Client: The target is immunity protein Imm1 of a predicted polymorphic toxin system, from Labedaea rhizosphaerae.

Target sequence: MRAVLRIRGDVVDGERSTATADDSRIALVDHYLGELSARPRGGVVFLELDRAGDGFVGLDRYRHVVDGAPTETPEVIEYVRVGVLGTLGAAEWVRLRVGSDELTVCATDRADSVDDQPRVLYDGGVPYYFPPTTVVPLAQVRRLMVDFATTGQWSDAVPWKPHDQMLV

Starting minibinder: MSKAEEKFLKYLLKIAYDMLKDYVDNGGTVDEFFDEVESNSEKISPDKLIGATMLKKLIEELEKK

Predicted structure:
Amino acid sequence: MRAVLRIRGDVVDGERSTATADDSRIALVDHYLGELSARPRGGVVFLELDRAGDGFVGLDRYRHVVDGAPTETPEVIEYVRVGVLGTLGAAEWVRLRVGSDELTVCATDRADSVDDQPRVLYDGGVPYYFPPTTVVPLAQVRRLMVDFATTGQWSDAVPWKPHDQMLV
Amino acid sequence: MSKAEEKFLKYLLKIAYDMLKDYVDNGGTVDEFFDEVESNSEKISPDKLIGATMLKKLIEELEKK
Repeated sequence: MRAVLRIRGDVVDGERSTATADDSRIALVDHYLGELSARPRGGVVFLELDRAGDGFVGLDRYRHVVDGAPTETPEVIEYVRVGVLGTLGAAEWVRLRVGSDELTVCATDRADSVDDQPRVLYDGGVPYYFPPTTVVPLAQVRRLMVDFATTGQWSDAVPWKPHDQMLV
Repeated sequence: MSKAEEKFLKYLLKIAYDMLKDYVDNGGTVDEFFDEVESNSEKISPDKLIGATMLKKLIEELEKK
């Protein structure tokens, strides 16, 4: 069975949040990019692949495990967090594979320096923003979203940098 | 818990700390930050909730000393 793409976040249409066929996955990406880009303050979505087809196994299940729910820790947590503001965006890619003891955390890497400080949302609940050095043109965000949605892989077409060093 | 899982949780905790620091640097208080997290929990992404919950517990344990 093919994996199911799920997109969730600030602007999620309850009618259209999953897709299986490649053309449907691309259409879903473009739908939510259009919705987010039209919002004055932008927004955030998460992309996940449900490879077993039995619902979310990754990040949502892990939150419930941490909250003490009687459920098993998932073996794989993988998601792409995407922020969109007008014609700009940023992304963070997280992959945890418990069985192989692997963690990867990367963010988009701005190729050019700019003087402005674009405020691309990282999360909208308690507002927090991607570092300006991760903000890229929306076309690059679309490309990485399409690549993840159709292949489940890193996009070689956008620059990534480690996001795991860091915090003060 | 595996080493990768420990690293992931430490990363989520680091993000929560940075969010708190940013909130305080812009004029908020620690208590106000956690009140907003609780009030907006359905809008906050699951990874941020995990980190914020861990950060809150850590601060509470340090204050009991």

Consultant: All structures and outcomes here are computed, and none has been confirmed by experiment.

Client: Lys3, in the binder's first helix, makes a backbone hydrogen bond to the target's Asp101. Is the K3R mutant expected to gain or lose affinity?

Consultant: Likely neither; predicted affinity holds. Arg3 only grazes Asp101, and exchanging one long, positive side chain for another seems to matter little here. The starting design remains the template, the best design so far.

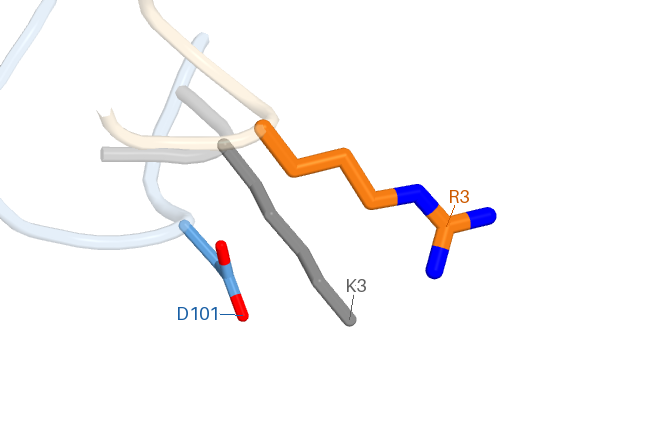
K3R near the target's Asp101, with the old side chain gray, the new one orange and target residues blue. The close-ups each come from a single predicted structure, whose polar contacts are dashed; the text goes by what most predictions agree on, which may be fewer bonds.

Client: Further along that helix, Asp18 rests against the target's Tyr128. After D18E, does predicted binding go down?

Consultant: No, it is predicted to stay level. The longer glutamate keeps the charge but makes only faint contact with Tyr128, which suggests that a close fit here contributes little. The template keeps Asp18.

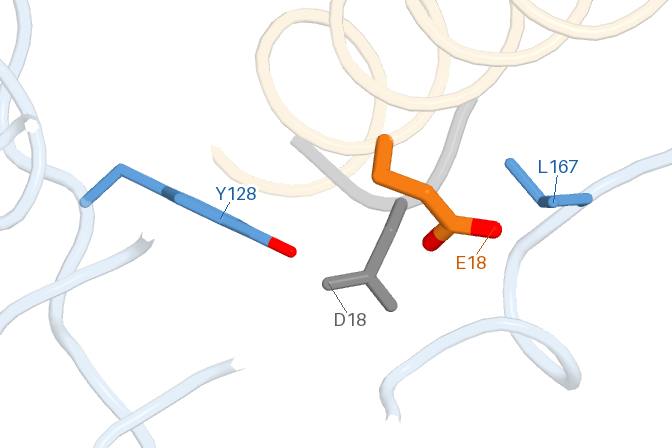
D18E with the target's Tyr128 and Leu167.

Client: The binder's Ala4 lies against the target's Asp101 and Glu102, with a backbone hydrogen bond to Asp101, while Glu5 hydrogen-bonds to the target's Tyr62. What happens with A4W and E5M together?

Consultant: Predicted binding deteriorates sharply. Trp4 lies against the target's Tyr62, Thr73, Leu96 and Val98 instead, and Met5 touches Tyr62 and Val65. Both hydrogen bonds disappear, and the binder's Phe8 loses the target's Val94. The bulky ring may unseat the helix, or the lost polar contacts may be responsible. Neither substitution can be blamed alone, and neither is kept.

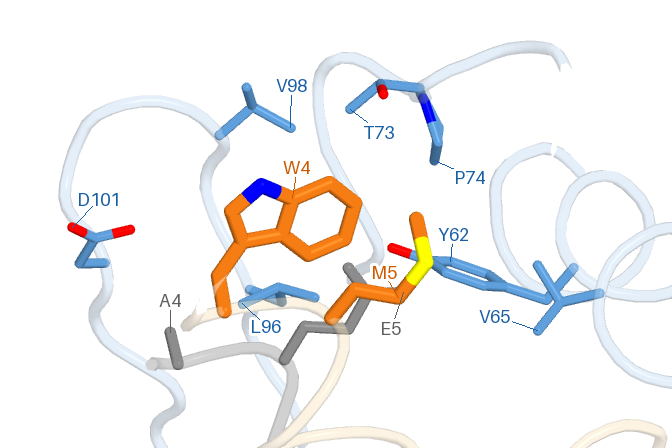
A4W and E5M among the target's Tyr62, Val65, Thr73, Leu96, Val98 and Asp101.

Client: Ile44, in the loop before the binder's third helix, touches the target's Gly125. Is modelled binding preserved, improved or reduced following I44S?

Consultant: Improved, in the prediction, and this mutant becomes the template. Ser44 has no persistent target contact, but the binder's Met19 now reaches the target's Tyr122 and Asp123, and its Lys43 forms a salt bridge with the target's Asp13. Some contacts go, including hydrogen bonds from the binder's Ser45. A small polar residue may let the loop settle more easily, though the contacts give no clear explanation.

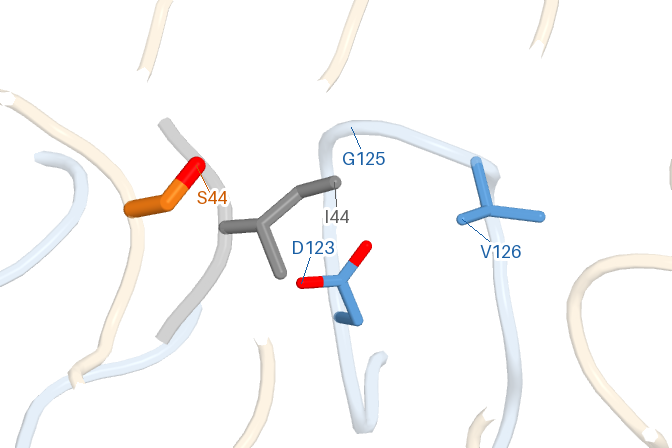
I44S beside the target's Asp123, Gly125 and Val126.

Client: In this template Glu5 hydrogen-bonds to the target's Tyr62 and touches Val98, and Lys48 in the third helix forms a salt bridge with the target's Asp123. Is a mutant with E5L and K48E expected to bind less well?

Consultant: Yes, it is predicted to bind less well, so both are dropped. Leu5 touches the target's Tyr62 and Leu96, but its side chain cannot hydrogen-bond. Glu48 gains a salt bridge with the target's Arg81 while placing negative charge beside Asp123. That repulsion or the missing hydrogen bond could account for the loss.

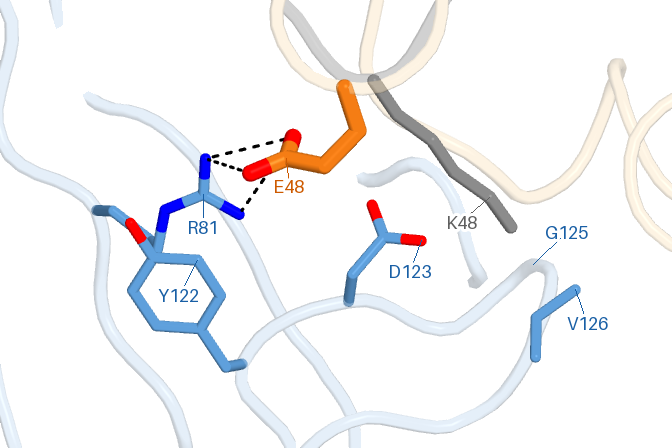
K48E with the target's Arg81, Tyr122 and Asp123.

Client: The binder's Ala4 still sits against the target's Asp101 and Glu102. Is A4S expected to raise or lower the predicted affinity?

Consultant: Neither; computed affinity holds. Ser4 adds contact with the target's Leu96 and hydrogen bonds to the backbone of Arg97 and Ser100. Polar groups must give up water to form such bonds, which may cancel the benefit. Ala4 stays.

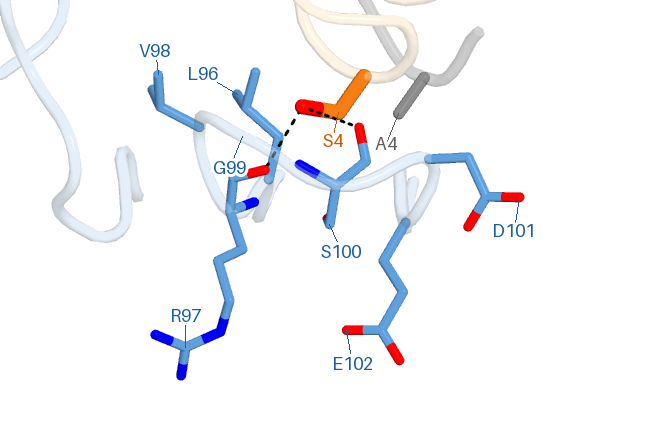
A4S beside the target's stretch from Leu96 to Glu102.

Client: Back to the binder's Lys48 and its salt bridge with the target's Asp123. Is K48T predicted to weaken binding?

Consultant: No, predicted binding goes up, and Thr48 joins Ser44 in the template. Threonine hydrogen-bonds to Asp123, the binder's Ser44 now does too, and its Asn40 bonds to the backbone of the target's Gly125. A short hydroxyl side chain may let this part of the binder nestle against the target's loop better than a long, flexible charged one.

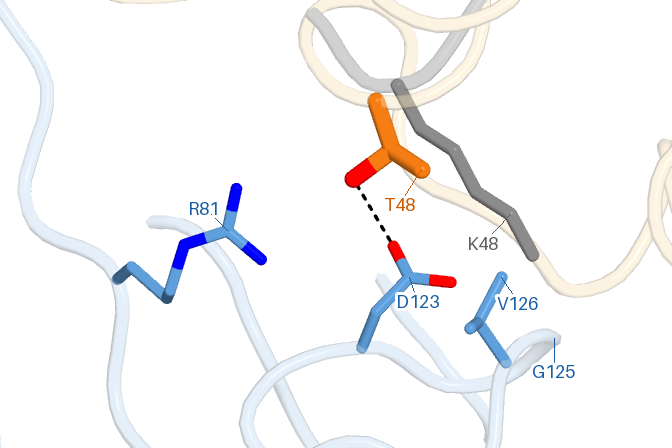
K48T with the target's Arg81, Asp123 and Gly125.

Client: Lys43, at the end of the binder's second helix, touches the target's Gly124, and Thr48 has that bond to Asp123. How does binding respond to K43E with T48K?

Consultant: It is expected to deteriorate, and the template stands. Glu43 makes no lasting target contact. Lys48 recovers its salt bridge, but the binder's Asn40 lets go of the target's Gly125. The previous mutant already favors threonine over lysine, so the reversal likely explains at least part of the loss. The share due to K43E is unknown.

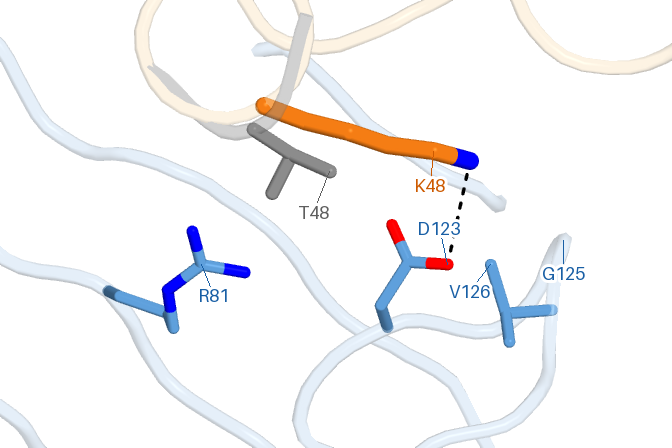
T48K with the target's Arg81, Asp123 and Gly125.

Client: With Thr48 in place, Ala4 touches the target's Asp101 and Glu102 and has a backbone hydrogen bond to Asp101. Does A4S preserve, improve or reduce modelled binding here?

Consultant: The prediction is that it preserves it. Ser4 again bonds to the backbone of the target's Arg97 and Ser100, but gives up the Asp101 bond and the Glu102 contact. It looks like an even trade, and the template is unchanged.

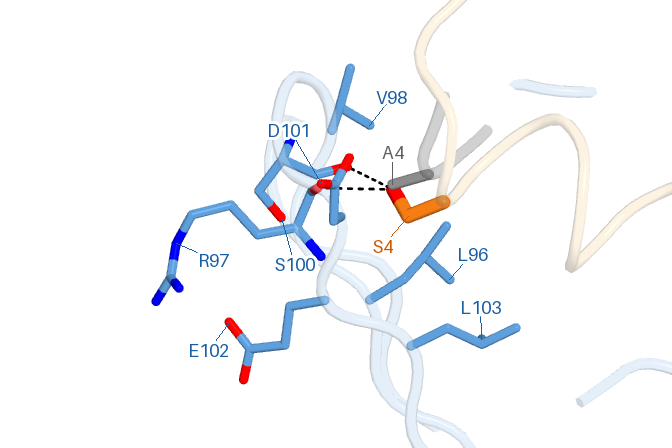
A4S near the target's Leu96, Arg97, Ser100 and Asp101.

Client: Val37, in the binder's second helix, just brushes the target's Val126. Is the V37W mutant predicted to bind less well than the template?

Consultant: Yes, weaker binding is expected, so Val37 stays. Trp37 makes fuller contact with Val126, as does the binder's Phe33, but its Met19 loses that residue. The large ring may disturb how the binder's helices meet the target's loop.

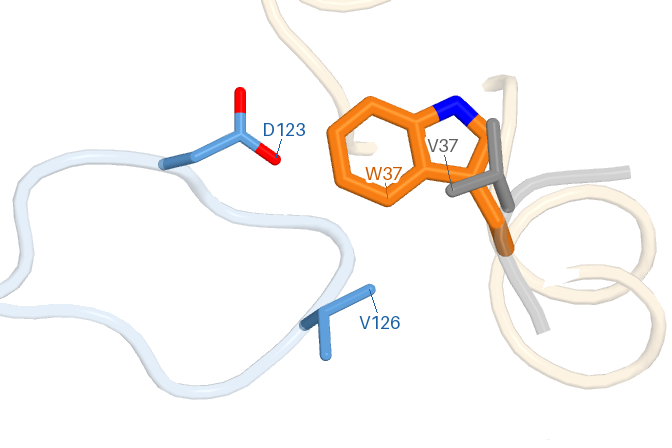
V37W with the target's Asp123 and Val126.

Client: The binder's Lys7 lightly touches the target's Asp101, Leu103 and Leu167, while Phe8 nestles among Tyr62, Tyr79, Val94, Leu96 and Leu103. Would K7Q with F8Y be expected to gain or lose affinity?

Consultant: Likely neither, and they are not carried forward. Gln7 only skims the target's Leu103. Tyr8 keeps most of the hydrophobic contacts and hydrogen-bonds to the target's Tyr79. The aromatic ring, common to both residues, is probably what this pocket needs.

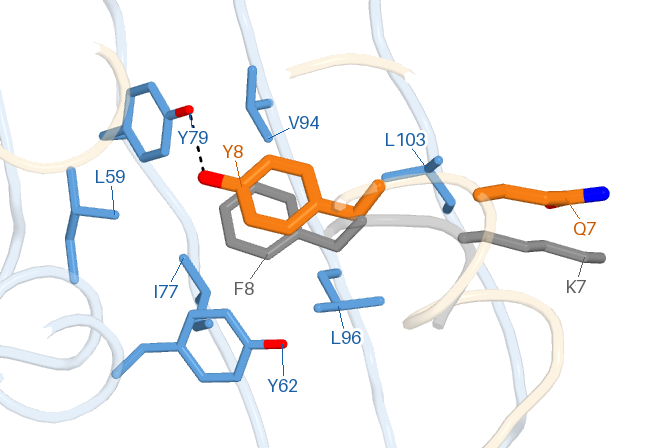
F8Y and K7Q with the target's Tyr62, Tyr79, Val94, Leu96 and Leu103.

Client: Val24, in the binder's first helix, has no regular target contact, and Glu36 in the second grazes the target's Gly125 and Pro127. After V24M and E36Q, does computed binding fall?

Consultant: No, it is predicted to rise, and both enter the template. Gln36 hydrogen-bonds to the backbone of Gly125, while the binder's Asn40 loses its own bond there. A neutral amide can donate a hydrogen bond, which a charged glutamate cannot. Met24 stays clear of the target but could affect the binder's fold, so the credit cannot be divided.

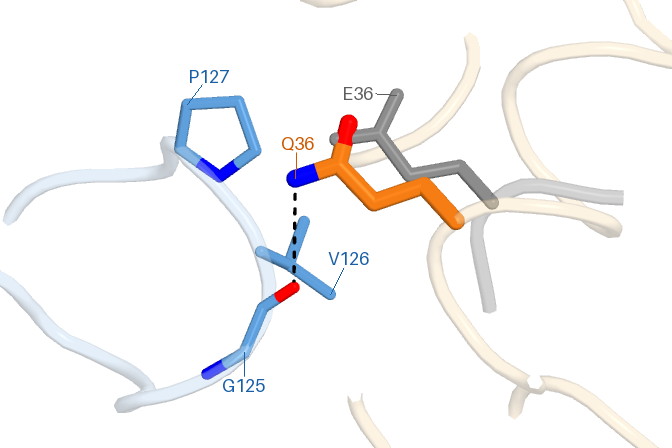
E36Q with the target's Gly125, Val126 and Pro127.

Client: Asp47, in the binder's third helix, touches the target's Phe46, hydrogen-bonds to Tyr79 and forms a salt bridge with Arg81, close to the negative Glu92. What does D47N do to binding?

Consultant: It is predicted to weaken it greatly. Asn47 keeps the Tyr79 bond and touches the target's Leu59, but loses Phe46 and the salt bridge. The two side chains are nearly the same shape, so the charge pairing with Arg81 appears crucial, outweighing any repulsion from Glu92. Asp47 stays.

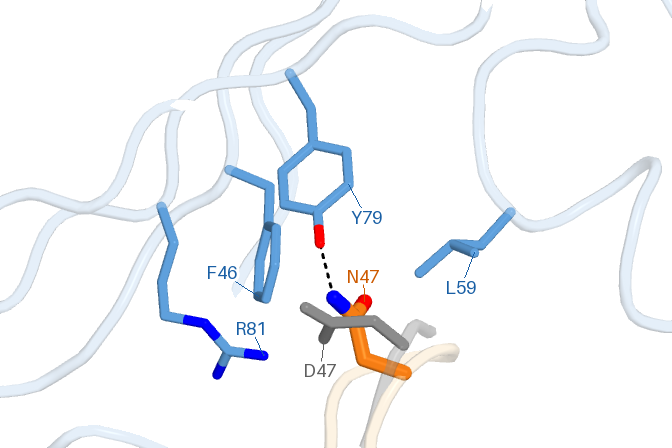
D47N with the target's Phe46, Leu59, Tyr79 and Arg81.

Client: The binder's Asp18 still leans on the target's Tyr128. Is predicted binding preserved, improved or reduced by D18N?

Consultant: Preserved, as modelled, leaving the template as it is. Asn18 keeps the Tyr128 contact. Unlike Asp47, this aspartate has no salt bridge to the target, which may be why its charge is dispensable.

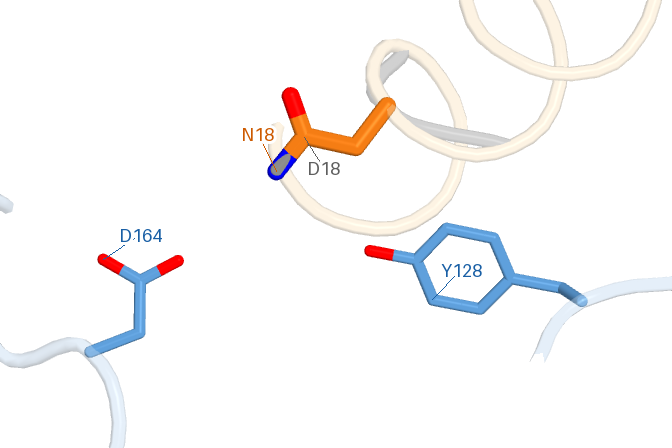
D18N with the target's Tyr128 and Asp164.

Client: In the template with Met24 and Gln36, Ala4 again contacts the target's Asp101 and Glu102. Is A4S predicted to bind less well?

Consultant: No, it is expected to bind just as well. Ser4 keeps those contacts, adds the target's Leu96 and bonds to the backbone of Arg97 and Ser100. Either small residue seems to fit, and alanine remains.

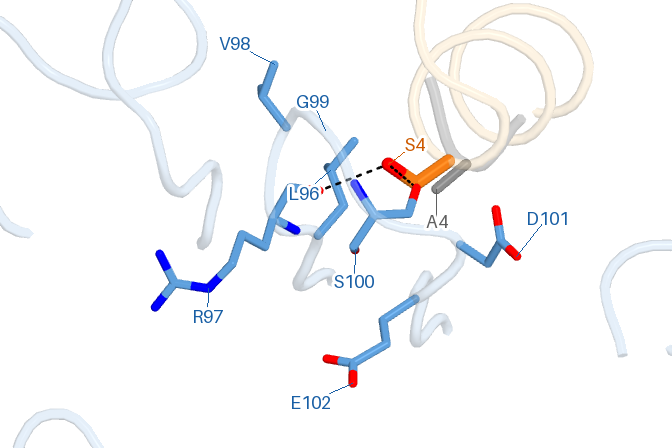
A4S with the target's Leu96, Arg97, Ser100, Asp101 and Glu102.

Client: In the binder's first helix, Leu9 touches the target's Tyr62, and Met19 lies across Tyr122, Val126 and Tyr128. Do L9Q and M19R together raise or lower the predicted affinity?

Consultant: They are predicted to lower it, so neither is kept. Gln9 hydrogen-bonds to Tyr62. Arg19 forms a salt bridge with the target's Asp123, bonds to the backbone of Val126 and still touches Tyr128, but leaves Tyr122. These polar bonds may not repay the lost hydrophobic contact, though either substitution could be responsible.

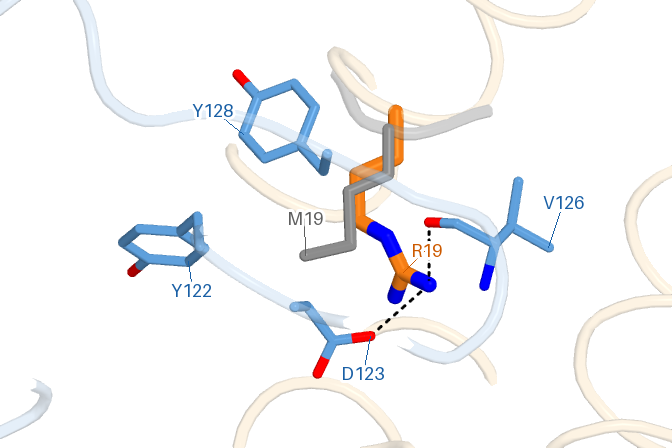
M19R with the target's Tyr122, Asp123, Val126 and Tyr128.

Client: Which design is best overall?

Consultant: The one carrying V24M, E36Q, I44S and K48T. It is predicted to bind far better than the starting design, with a confidently modelled interface.

Final sequence: MSKAEEKFLKYLLKIAYDMLKDYMDNGGTVDEFFDQVESNSEKSSPDTLIGATMLKKLIEELEKK

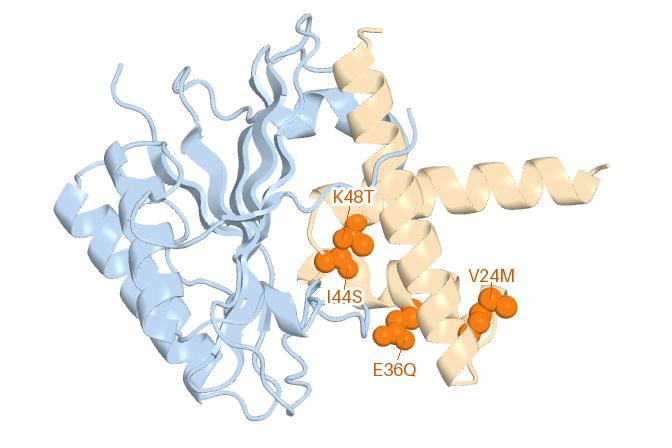
The final complex, with the target pale blue, the binder pale orange and the side chains that differ from the start as orange spheres.

Client: What does this target want from a binder?

Consultant: Most clearly, the predictions favor a negative charge at binder position 47, facing the target's Arg81 and Tyr79. Along the target's loop from Asp123 to Gly125 they favor uncharged polar side chains: Ser44, Thr48 and, less certainly, Gln36, which arrives together with Met24.

The first helix supplies the main hydrophobic contacts, with an aromatic ring at position 8 in the pocket around the target's Tyr62, Val94 and Leu96. Paired substitutions also suggest keeping position 4 small, Glu5 bonded to Tyr62, and Leu9 and Met19 nonpolar. Positions 3 and 18 tolerate conservative changes.

The predictions argue against neutralizing Asp47, putting tryptophan at 37 and possibly at 4, or placing a long charged side chain at 48. An added hydrogen bond or salt bridge is not enough by itself to improve predicted binding.